# A nanobody interface on a PemK/MazF family toxin

The target was a PemK/MazF family toxin from a type II toxin-antitoxin system of Bacteroidota. Its binding site consisted mainly of strands and loops, together with the N-terminus and a short stretch of helix. The binder was a 120-residue nanobody (VHH). All structures and effects on binding described here were predicted computationally, and none was measured in a laboratory.

Target sequence: MASTIYKKWDIVLVDLNPTKGSEISKVRPCLVVSPNSVNTYMNTIVVVPFTSKPKGFPFRISTKHKGIAGELCFDHIKSIDKSRIVKTDGAIEKPLRTTINNLLFEFFNE

Starting nanobody sequence: EVQLVESGGGVVQPGGSLRLSCAASGFLLRDDDNYWYRQAAGIERELIARIDEDGGTNYVDSVKGRFTISRDNSENTMYLQMNSLRAEDTGLYYCAKFVETPNQGYFLIWGQGTLVTVSS

Here is the predicted structure of the unmutated complex.
């Protein structure tokens, strides 16, 4: 929501499939990876979705969200409008942050 | 069977007020977050207000100060009081509820929507 401040390393729950007429829509946890200068001033932020069974791309980090194993899918990095954020759900643990930054650098650097 | 049913939409003059209701059956609204969304023609649904389990509220800037979300836990019903309505508030208003399943599935359950038209 516009009055909520989202920060790098926050885990946000996002409606990635905005459909009409659906009685139920799926929501996915995503990691905020955009810098706070973007997050503070822009209507959009950059996120990396979590998934329980991703396949087909090497830029993945195994991690846990609420004790459940999953992967951060850097191959699905995307910009989203803040209005798609349904709920916040903590932040990624500090020991993983350096690993994630290194992977972001590797993903965009040939 | 789980269901959300919105009511209270209608045609109103600019500057007027409406109160929307969202009645829930098959689950309790108070056990997680509840929301109001709106959708203007040709645009994606926009989240406009949120109320959490503890009654904490949050709003988008375009409605802050004019709209109030509330919940009556004994009636299992959520409300949106809309004041100082503007033409830009015209749209289909949906209530929604966040659900987390034991398998780490995250979902929104939606009502059918109620139409609000602000016109002179």
């Amino acid at each position: 929501m516009a009055s909520t401040i989202y920060k790098k390393w926050d885990i946000v729950l996002v409606d990635l499939n905005p459909t009409k007429g659906s009685e139920i829509s799926k929501v996915r946890p995503c990691l905020v990876v955009s810098p706070n200068s973007v997050n503070t001033y822009m209507n959009t932020i950059v996120v990396v979705p979590f998934t329980s069974k991703p396949k087909g791309f090497p830029f993945r980090i195994s991690t846990k969200h609420k004790g459940i194993a999953g992967e951060l899918c850097f191959d699905h990095i995307k910009s989203i409008d803040k209005s798609r954020i349904v709920k916040t759900d903590g932040a990624i643990e500090k020991p993983l942050r350096t690993t994630i930054n290194n992977l972001l650098f590797e993903f965009f650097n040939e | 069977e789980v269901q959300l049913v919105e009511s209270g939409g209608g045609v109103v003059q600019p500057g007027g007020s409406l109160r929307l209701s969202c009645a829930a059956s098959g689950f309790l609204l108070r056990d997680d977050d509840n929301y109001w969304y709106r959708q203007a023609a040709g645009i994606e649904r926009e989240l406009i207000a949120r109320i959490d389990e503890d009654g904490g509220t949050n709003y988008v800037d375009s409605v802050k100060g004019r709209f109030t979300i509330s919940r009556d836990n004994s009636e299992n019903t959520m409300y949106l009081q809309m004041n100082s309505l503007r033409a830009e508030d015209t749209g289909l208003y949906y209530c929604a509820k966040f659900v987390e399943t034991p398998n780490q599935g995250y979902f929104l359950i939606w009502g059918q929507g109620t139409l609000v038209t602000v016109s002179s």

Residues were numbered sequentially along each chain, without an antibody numbering scheme, and every replacement was made in the binder.

In the starting model, CDR3 residues Tyr106, Leu108 and Trp110 formed backbone hydrogen bonds with target Val27, Ser25 and Glu23, pairing like neighboring strands of a sheet. Binder Tyr35, Phe98, Tyr106 and Leu108 covered a hydrophobic patch made up of target Leu13, Val27, Pro29 and Val86. Salt bridges joined binder Asp32, Glu44 and Glu100 to target Lys87, Arg84 and Lys66, respectively, while CDR2 met the target's N-terminus.

## CDR1 and the CDR3 loop

The variant p.Tyr35Val, in CDR1, underperformed the starting design in silico and was not kept. Tyr35 had rested against target Val86 and formed a hydrogen bond to its backbone. Valine is much shorter and has no hydroxyl, so it probably could not preserve these interactions, although the variant could not be placed on the target reliably enough to tell.

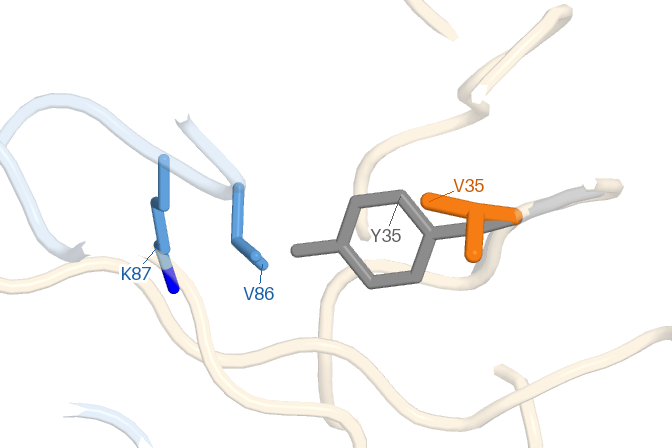
The p.Tyr35Val variant laid onto the earlier design's pose, with the old side chain in gray, the new one in orange and target Val86 and Lys87 in blue. Here and below, any dashes link polar atoms that lie close in one sampled model; the text goes by what most predictions agree on, which may be fewer bonds.

With p.Gln104Gly in CDR3, the nanobody outperformed the starting design in silico and became the best design so far. Gln104 had made no consistent contact with the target, and the glycine only grazed target Ile68. Elsewhere, binder Asn58 lost its hydrogen bond to target Ser3. These contacts did not explain the gain, but glycine tolerates backbone angles that other residues disfavor and may have eased the bend leading into the paired strand.

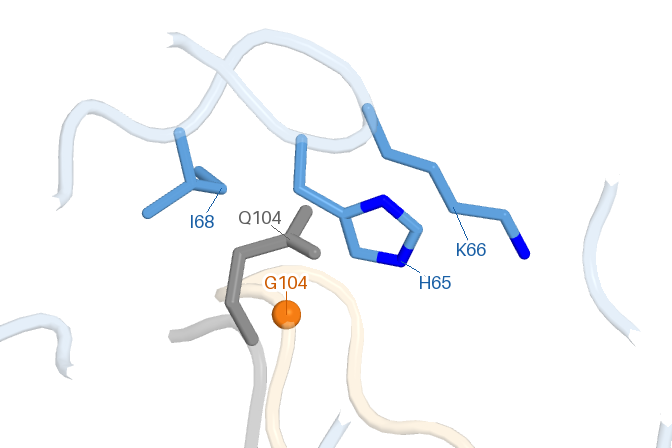
The site of p.Gln104Gly, with target His65, Lys66 and Ile68.

The neighboring replacement p.Asn103Gly underperformed the best design so far in silico and was dropped. Asparagine and glycine both made only glancing contact with target Ile68, leaving no clear cause at the interface. One possibility was that consecutive glycines at binder positions 103 to 105 made the loop too flexible.

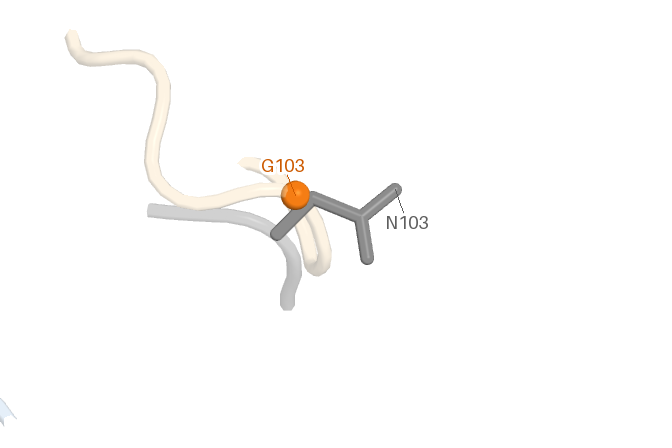
The site of p.Asn103Gly, with no target residue near enough to be drawn.

The CDR3 variant p.Gly105Glu roughly matched the best design so far in silico and was not adopted. Whereas the glycine had no lasting target contact, the glutamate formed a salt bridge with target Lys26. Exposed charge pairs often gain little over their interactions with water, which may be why the new contact left predicted binding about the same.

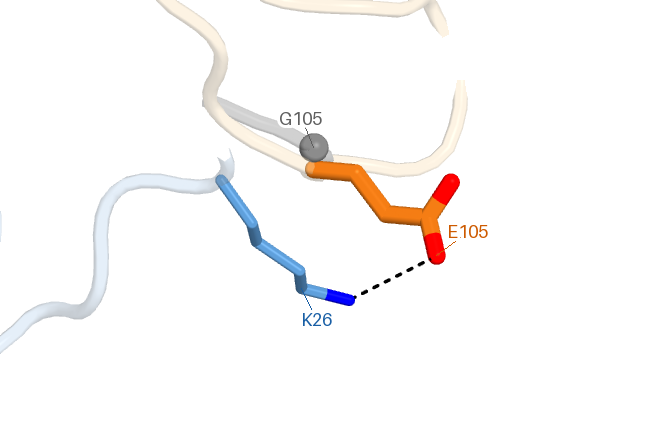
The replacement p.Gly105Glu beside target Lys26.

A variant combining p.Asp54Arg in CDR2 with p.Phe98Leu, p.Asn103Gly and p.Gly105Glu in CDR3 outperformed the best design so far in silico, and all four replacements were carried forward. Phe98 had lain against target Leu13, Val86 and Lys87, whereas the smaller, still hydrophobic leucine settled against target Leu13 and Val27. Binder Glu105 again paired with target Lys26, Gly103 brushed target Ile68, and position 54 had no steady partner before or after. Binder Ile109 gained packing against target Ile24, while Leu108 lost its contact with target Val86.

No single replacement could be credited. Leucine may have fitted the patch better, or Glu105 may have made Gly103 tolerable by shortening the run of glycines.

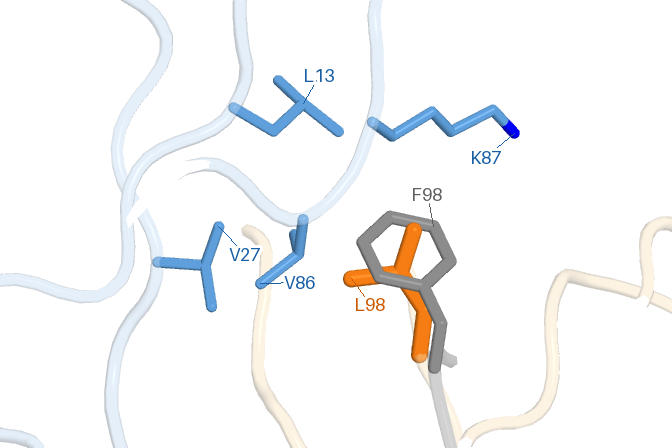
The replacement p.Phe98Leu among target Leu13, Val27, Val86 and Lys87.

Together, p.Tyr35Ile in CDR1 and p.Gly104Val, p.Tyr106Phe and p.Ile109Tyr in CDR3 underperformed the best design so far in silico by a wide margin and were discarded. No dependable pose emerged, so only the earlier contacts could be interpreted. The replacements removed the hydroxyls of Tyr35, which had bonded to the backbone of target Val86, and Tyr106, which had bonded to target His65 and Asp89. They also put a branched residue in the loop near target Ile68 and a bulky ring where isoleucine had met target Ile24. Any of these could have contributed.

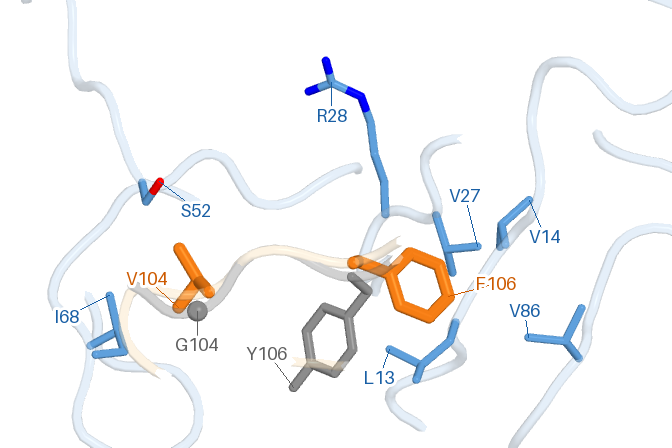
The replacements p.Tyr106Phe and p.Gly104Val laid onto the earlier design's pose, with target residues including Leu13, Val27, Ile68 and Val86.

## CDR2 and the target's N-terminus

The CDR2 pair p.Glu53Pro and p.Asn58Val underperformed in silico, leaving the best design so far unchanged. Position 53 had no steady target contact with either side chain. Val58 preserved the packing against target Met1 but lacked the asparagine's hydrogen bond to target Thr4, and binder Asp61 gained contact with target Ser3. Farther away, the binder lost the Asp32 salt bridge to target Lys87, the Tyr35 hydrogen bond to target Val86 and the Ile109 contact with target Ile24. Such scattered losses suggested a shift in the nanobody's seating, which either replacement might have caused.

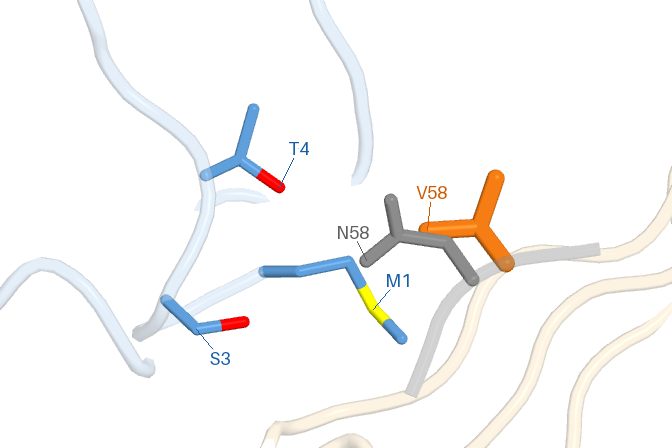
The replacement p.Asn58Val beside target Met1, Ser3 and Thr4.

Also in CDR2, p.Gly55Ala performed about as well in silico as the best design so far and was not retained. Neither residue engaged the target consistently, and the added methyl group appeared to be tolerated.

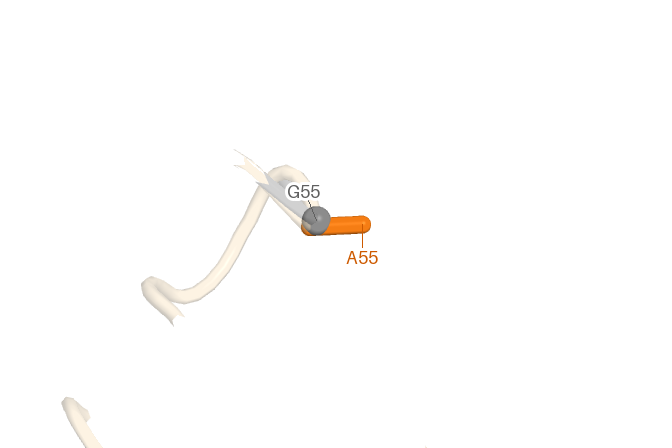
The site of p.Gly55Ala, with no target residue close enough to be shown.

## The paired strand and the hydrophobic patch

In CDR3, p.Tyr106Val greatly underperformed the best design so far in silico and was rejected. Tyr106 had packed against target Leu13, Val27, Pro29 and His65, formed hydrogen bonds with target His65 and Asp89, and paired its backbone with that of target Val27. The variant's placement was too uncertain to assign new contacts, but a short, nonpolar valine was unlikely to span that surface and offered nothing to its polar edge.

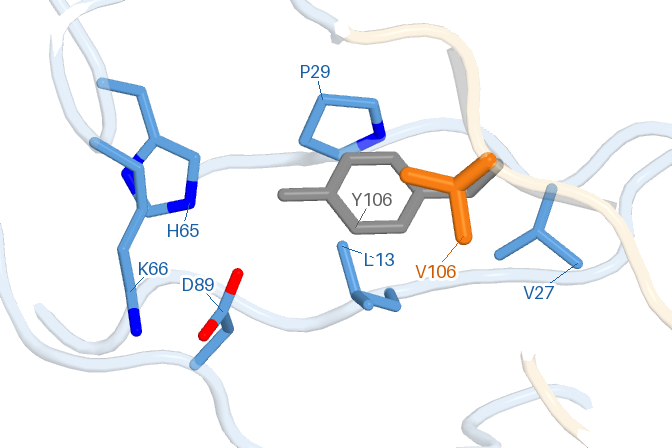
The site of p.Tyr106Val, with target Leu13, Val27, Pro29, His65, Lys66 and Asp89.

Two residues along, p.Leu108His underperformed the best design so far in silico by a large margin and was not kept. Leu108 had contacted target Asp15 and Val27 and paired its backbone with target Ser25. Histidine preserved all of this, adding a hydrogen bond to target Asp15 and contact with target Val86, while binder Glu44 and Arg45 gained packing against target Pro18. However, binder Asp33, Tyr59 and Glu105 lost their respective interactions with target Lys87, Ser3 and Lys26. Burying a polar ring against valines may have cost more than the new hydrogen bond returned.

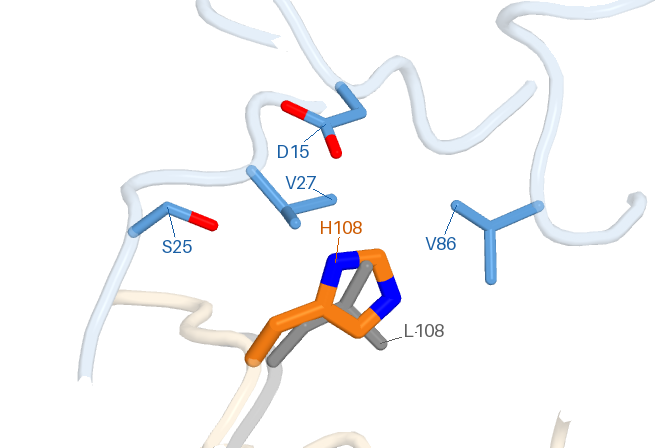
The replacement p.Leu108His among target Asp15, Ser25, Val27 and Val86.

The CDR1 replacement p.Tyr35Phe underperformed in silico, so the best design so far kept its tyrosine. The ring still lay against target Val86, and binder Leu108 gained contact with the same residue, but the hydrogen bond to the target backbone disappeared. Because the two side chains differ only by a hydroxyl, the result suggested that this bond mattered in addition to the packing.

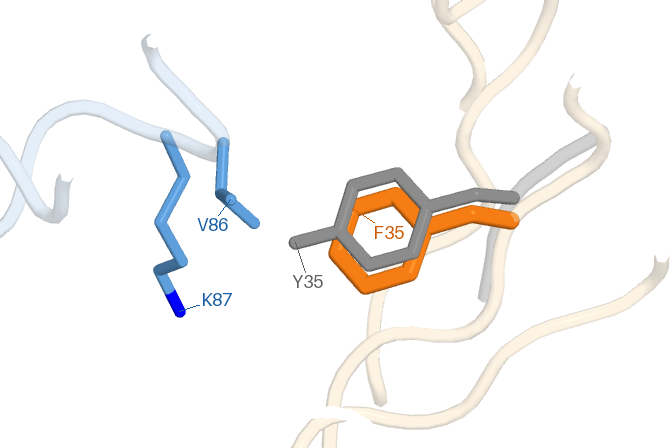
The replacement p.Tyr35Phe beside target Val86 and Lys87.

A variant carrying p.Tyr106Leu in CDR3 heavily underperformed the best design so far in silico and was set aside. Leucine maintained the backbone pairing and the contacts with target Leu13 and Val27, but no longer engaged target Pro29, His65 or Asp89. The salt bridges from binder Glu100 and Glu105 to target Lys66 and Lys26 were also lost. Hydrophobic character alone seemed insufficient here, and the tyrosine may have helped to position the surrounding loop.

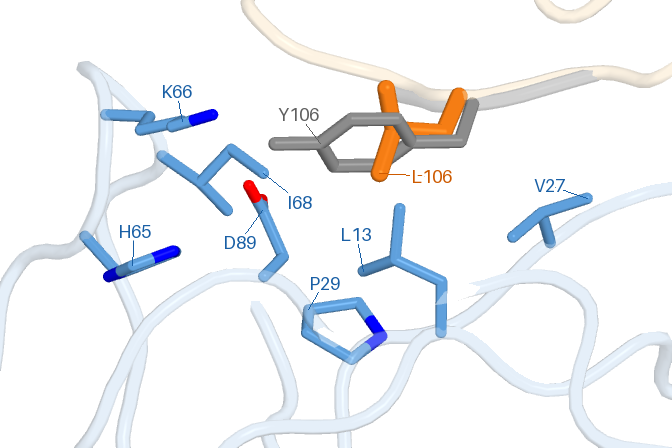
The site of p.Tyr106Leu, with target residues including Leu13, Val27, Pro29, His65 and Asp89.

At the end of CDR3, p.Ile109Asn underperformed the best design so far in silico and was dropped. Isoleucine had packed against target Ile24, whereas the polar asparagine only skimmed target Glu23 and Ile24. In CDR1, Asp32 and Asp33 lost their contacts with target Lys87, and Tyr35 lost its hydrogen bond to target Val86. Weaker hydrophobic packing at one end of the paired strand may therefore have disturbed the wider interface.

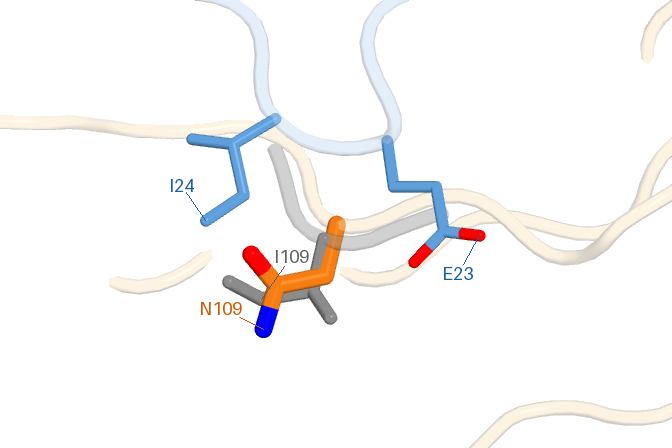
The replacement p.Ile109Asn beside target Glu23 and Ile24.

## The periphery of the interface

Introduced together in CDR2, p.Glu53Pro and p.Gly55Ala outperformed the best design so far in silico, and both were carried forward. Neither position held a steady target contact before or after. Binder Glu44 gained packing against target Pro18 and Ile109 lost its contact with target Ile24, an exchange that did not clearly explain the result. Both replacements restrict backbone motion and may have steadied CDR2. Since p.Gly55Ala alone had been neutral, either the proline or the combination was probably responsible.

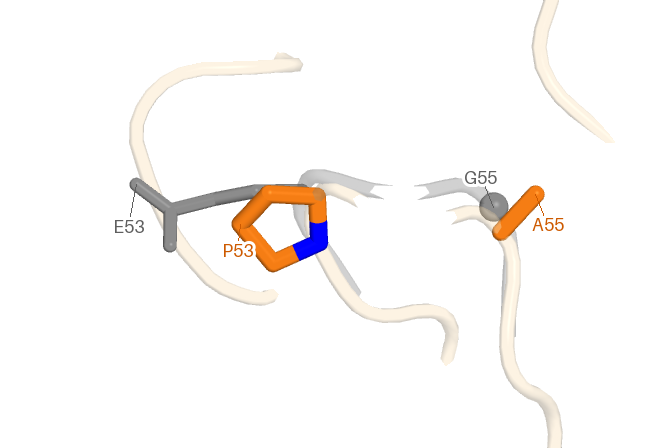
The sites of p.Glu53Pro and p.Gly55Ala, with no target residue near enough to be drawn.

The variant with p.Asn34Ser in CDR1 and p.Asn58Val in CDR2 underperformed the best design so far in silico and was not adopted. Position 34 had no consistent target partner in either form, and both residues at position 58 rested on target Met1. Binder Arg50 gained a hydrogen bond to the backbone of target Val86 and Ile109 regained target Ile24, while Glu44 lost target Pro18. These changes offered no clear explanation. Both variants containing p.Asn58Val underperformed, which cast suspicion on it, but it was never tested alone.

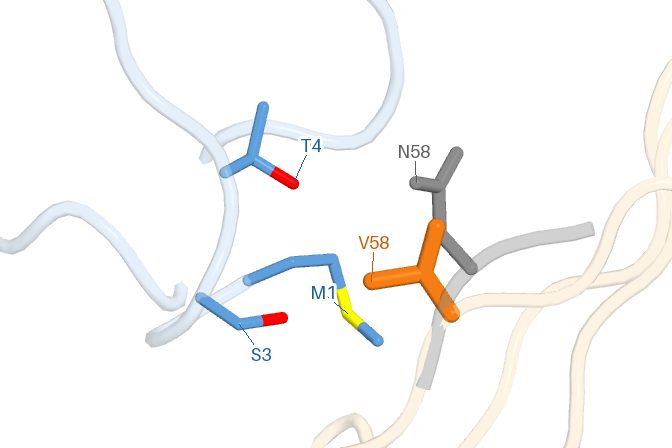
The site of p.Asn58Val, with target Met1, Ser3 and Thr4.

Combining p.Asp33Asn in CDR1, p.Arg54Tyr in CDR2, and p.Glu100Val and p.Phe107Tyr in CDR3 gave a variant that greatly underperformed the best design so far in silico and was discarded. Binder Asn33 kept only a trace of the aspartate's contact with target Lys87, and Val100 lost the salt bridge to target Lys66. Position 54 still had no steady partner. Binder Tyr107 retained target Ile24 and Lys26 and added Ser25, which binder Trp110 also packed against, while Leu98 and Leu108 gained target Val86. Removing negative charges near target lysines may have outweighed the extra packing, although the individual effects could not be separated.

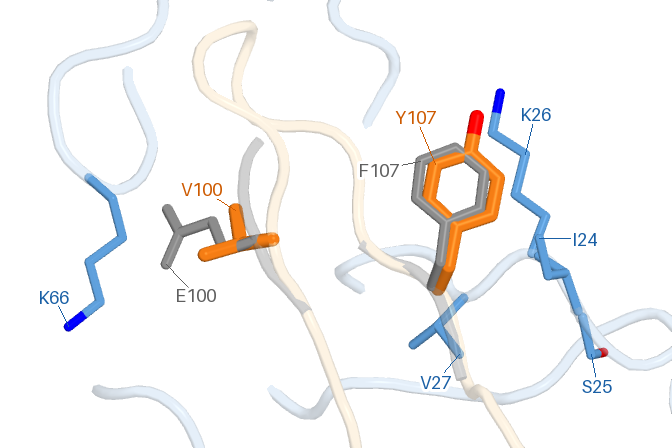
The replacements p.Phe107Tyr and p.Glu100Val, with target Ile24, Ser25, Lys26, Val27 and Lys66.

## The whole interface

The best design overall carried p.Glu53Pro, p.Asp54Arg, p.Gly55Ala, p.Phe98Leu, p.Asn103Gly, p.Gln104Gly and p.Gly105Glu. It far outperformed the starting design in silico, and its interface was predicted with moderate confidence.

Final nanobody sequence: EVQLVESGGGVVQPGGSLRLSCAASGFLLRDDDNYWYRQAAGIERELIARIDPRAGTNYVDSVKGRFTISRDNSENTMYLQMNSLRAEDTGLYYCAKLVETPGGEYFLIWGQGTLVTVSS

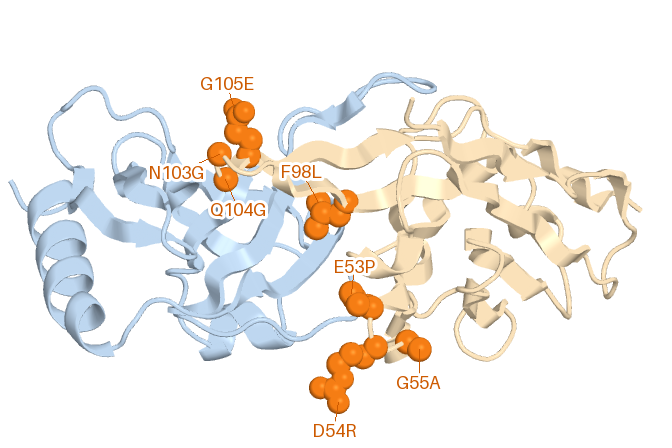
The whole final complex, with the target in pale blue, the binder in pale orange and the side chains that differ from the start as orange spheres.

For this target, the predictions favored a CDR3 that paired its backbone with target Ser25 and Val27 and covered the adjoining hydrophobic patch. On the binder, they favored tyrosine at 106 for its broad packing and its reach to target Asp89, nonpolar leucine at 108 against target Val27, and tyrosine at 35 for its hydrogen bond to the backbone of target Val86. Isoleucine was preferred to asparagine at 109, although its contact with target Ile24 came and went. Acidic binder residues at 32, 44, 100 and 105 complemented the target's surrounding positive charges, but only Glu105 was tested alone, and it made little difference.

Around this core, the predictions favored glycine at binder position 104 and proline with alanine at 53 and 55, probably for their effects on loop shape, while leucine at 98 was supported only in combination. They disfavored smaller aliphatic residues at 106, loss of the hydroxyl at 35, the polar residues tried at 108 and 109 and, less certainly, valine at 58 or removal of the acids at 33 and 100. Added contacts alone were a poor guide to predicted binding, and every improvement left binder Tyr35, Tyr106 and Leu108 in place.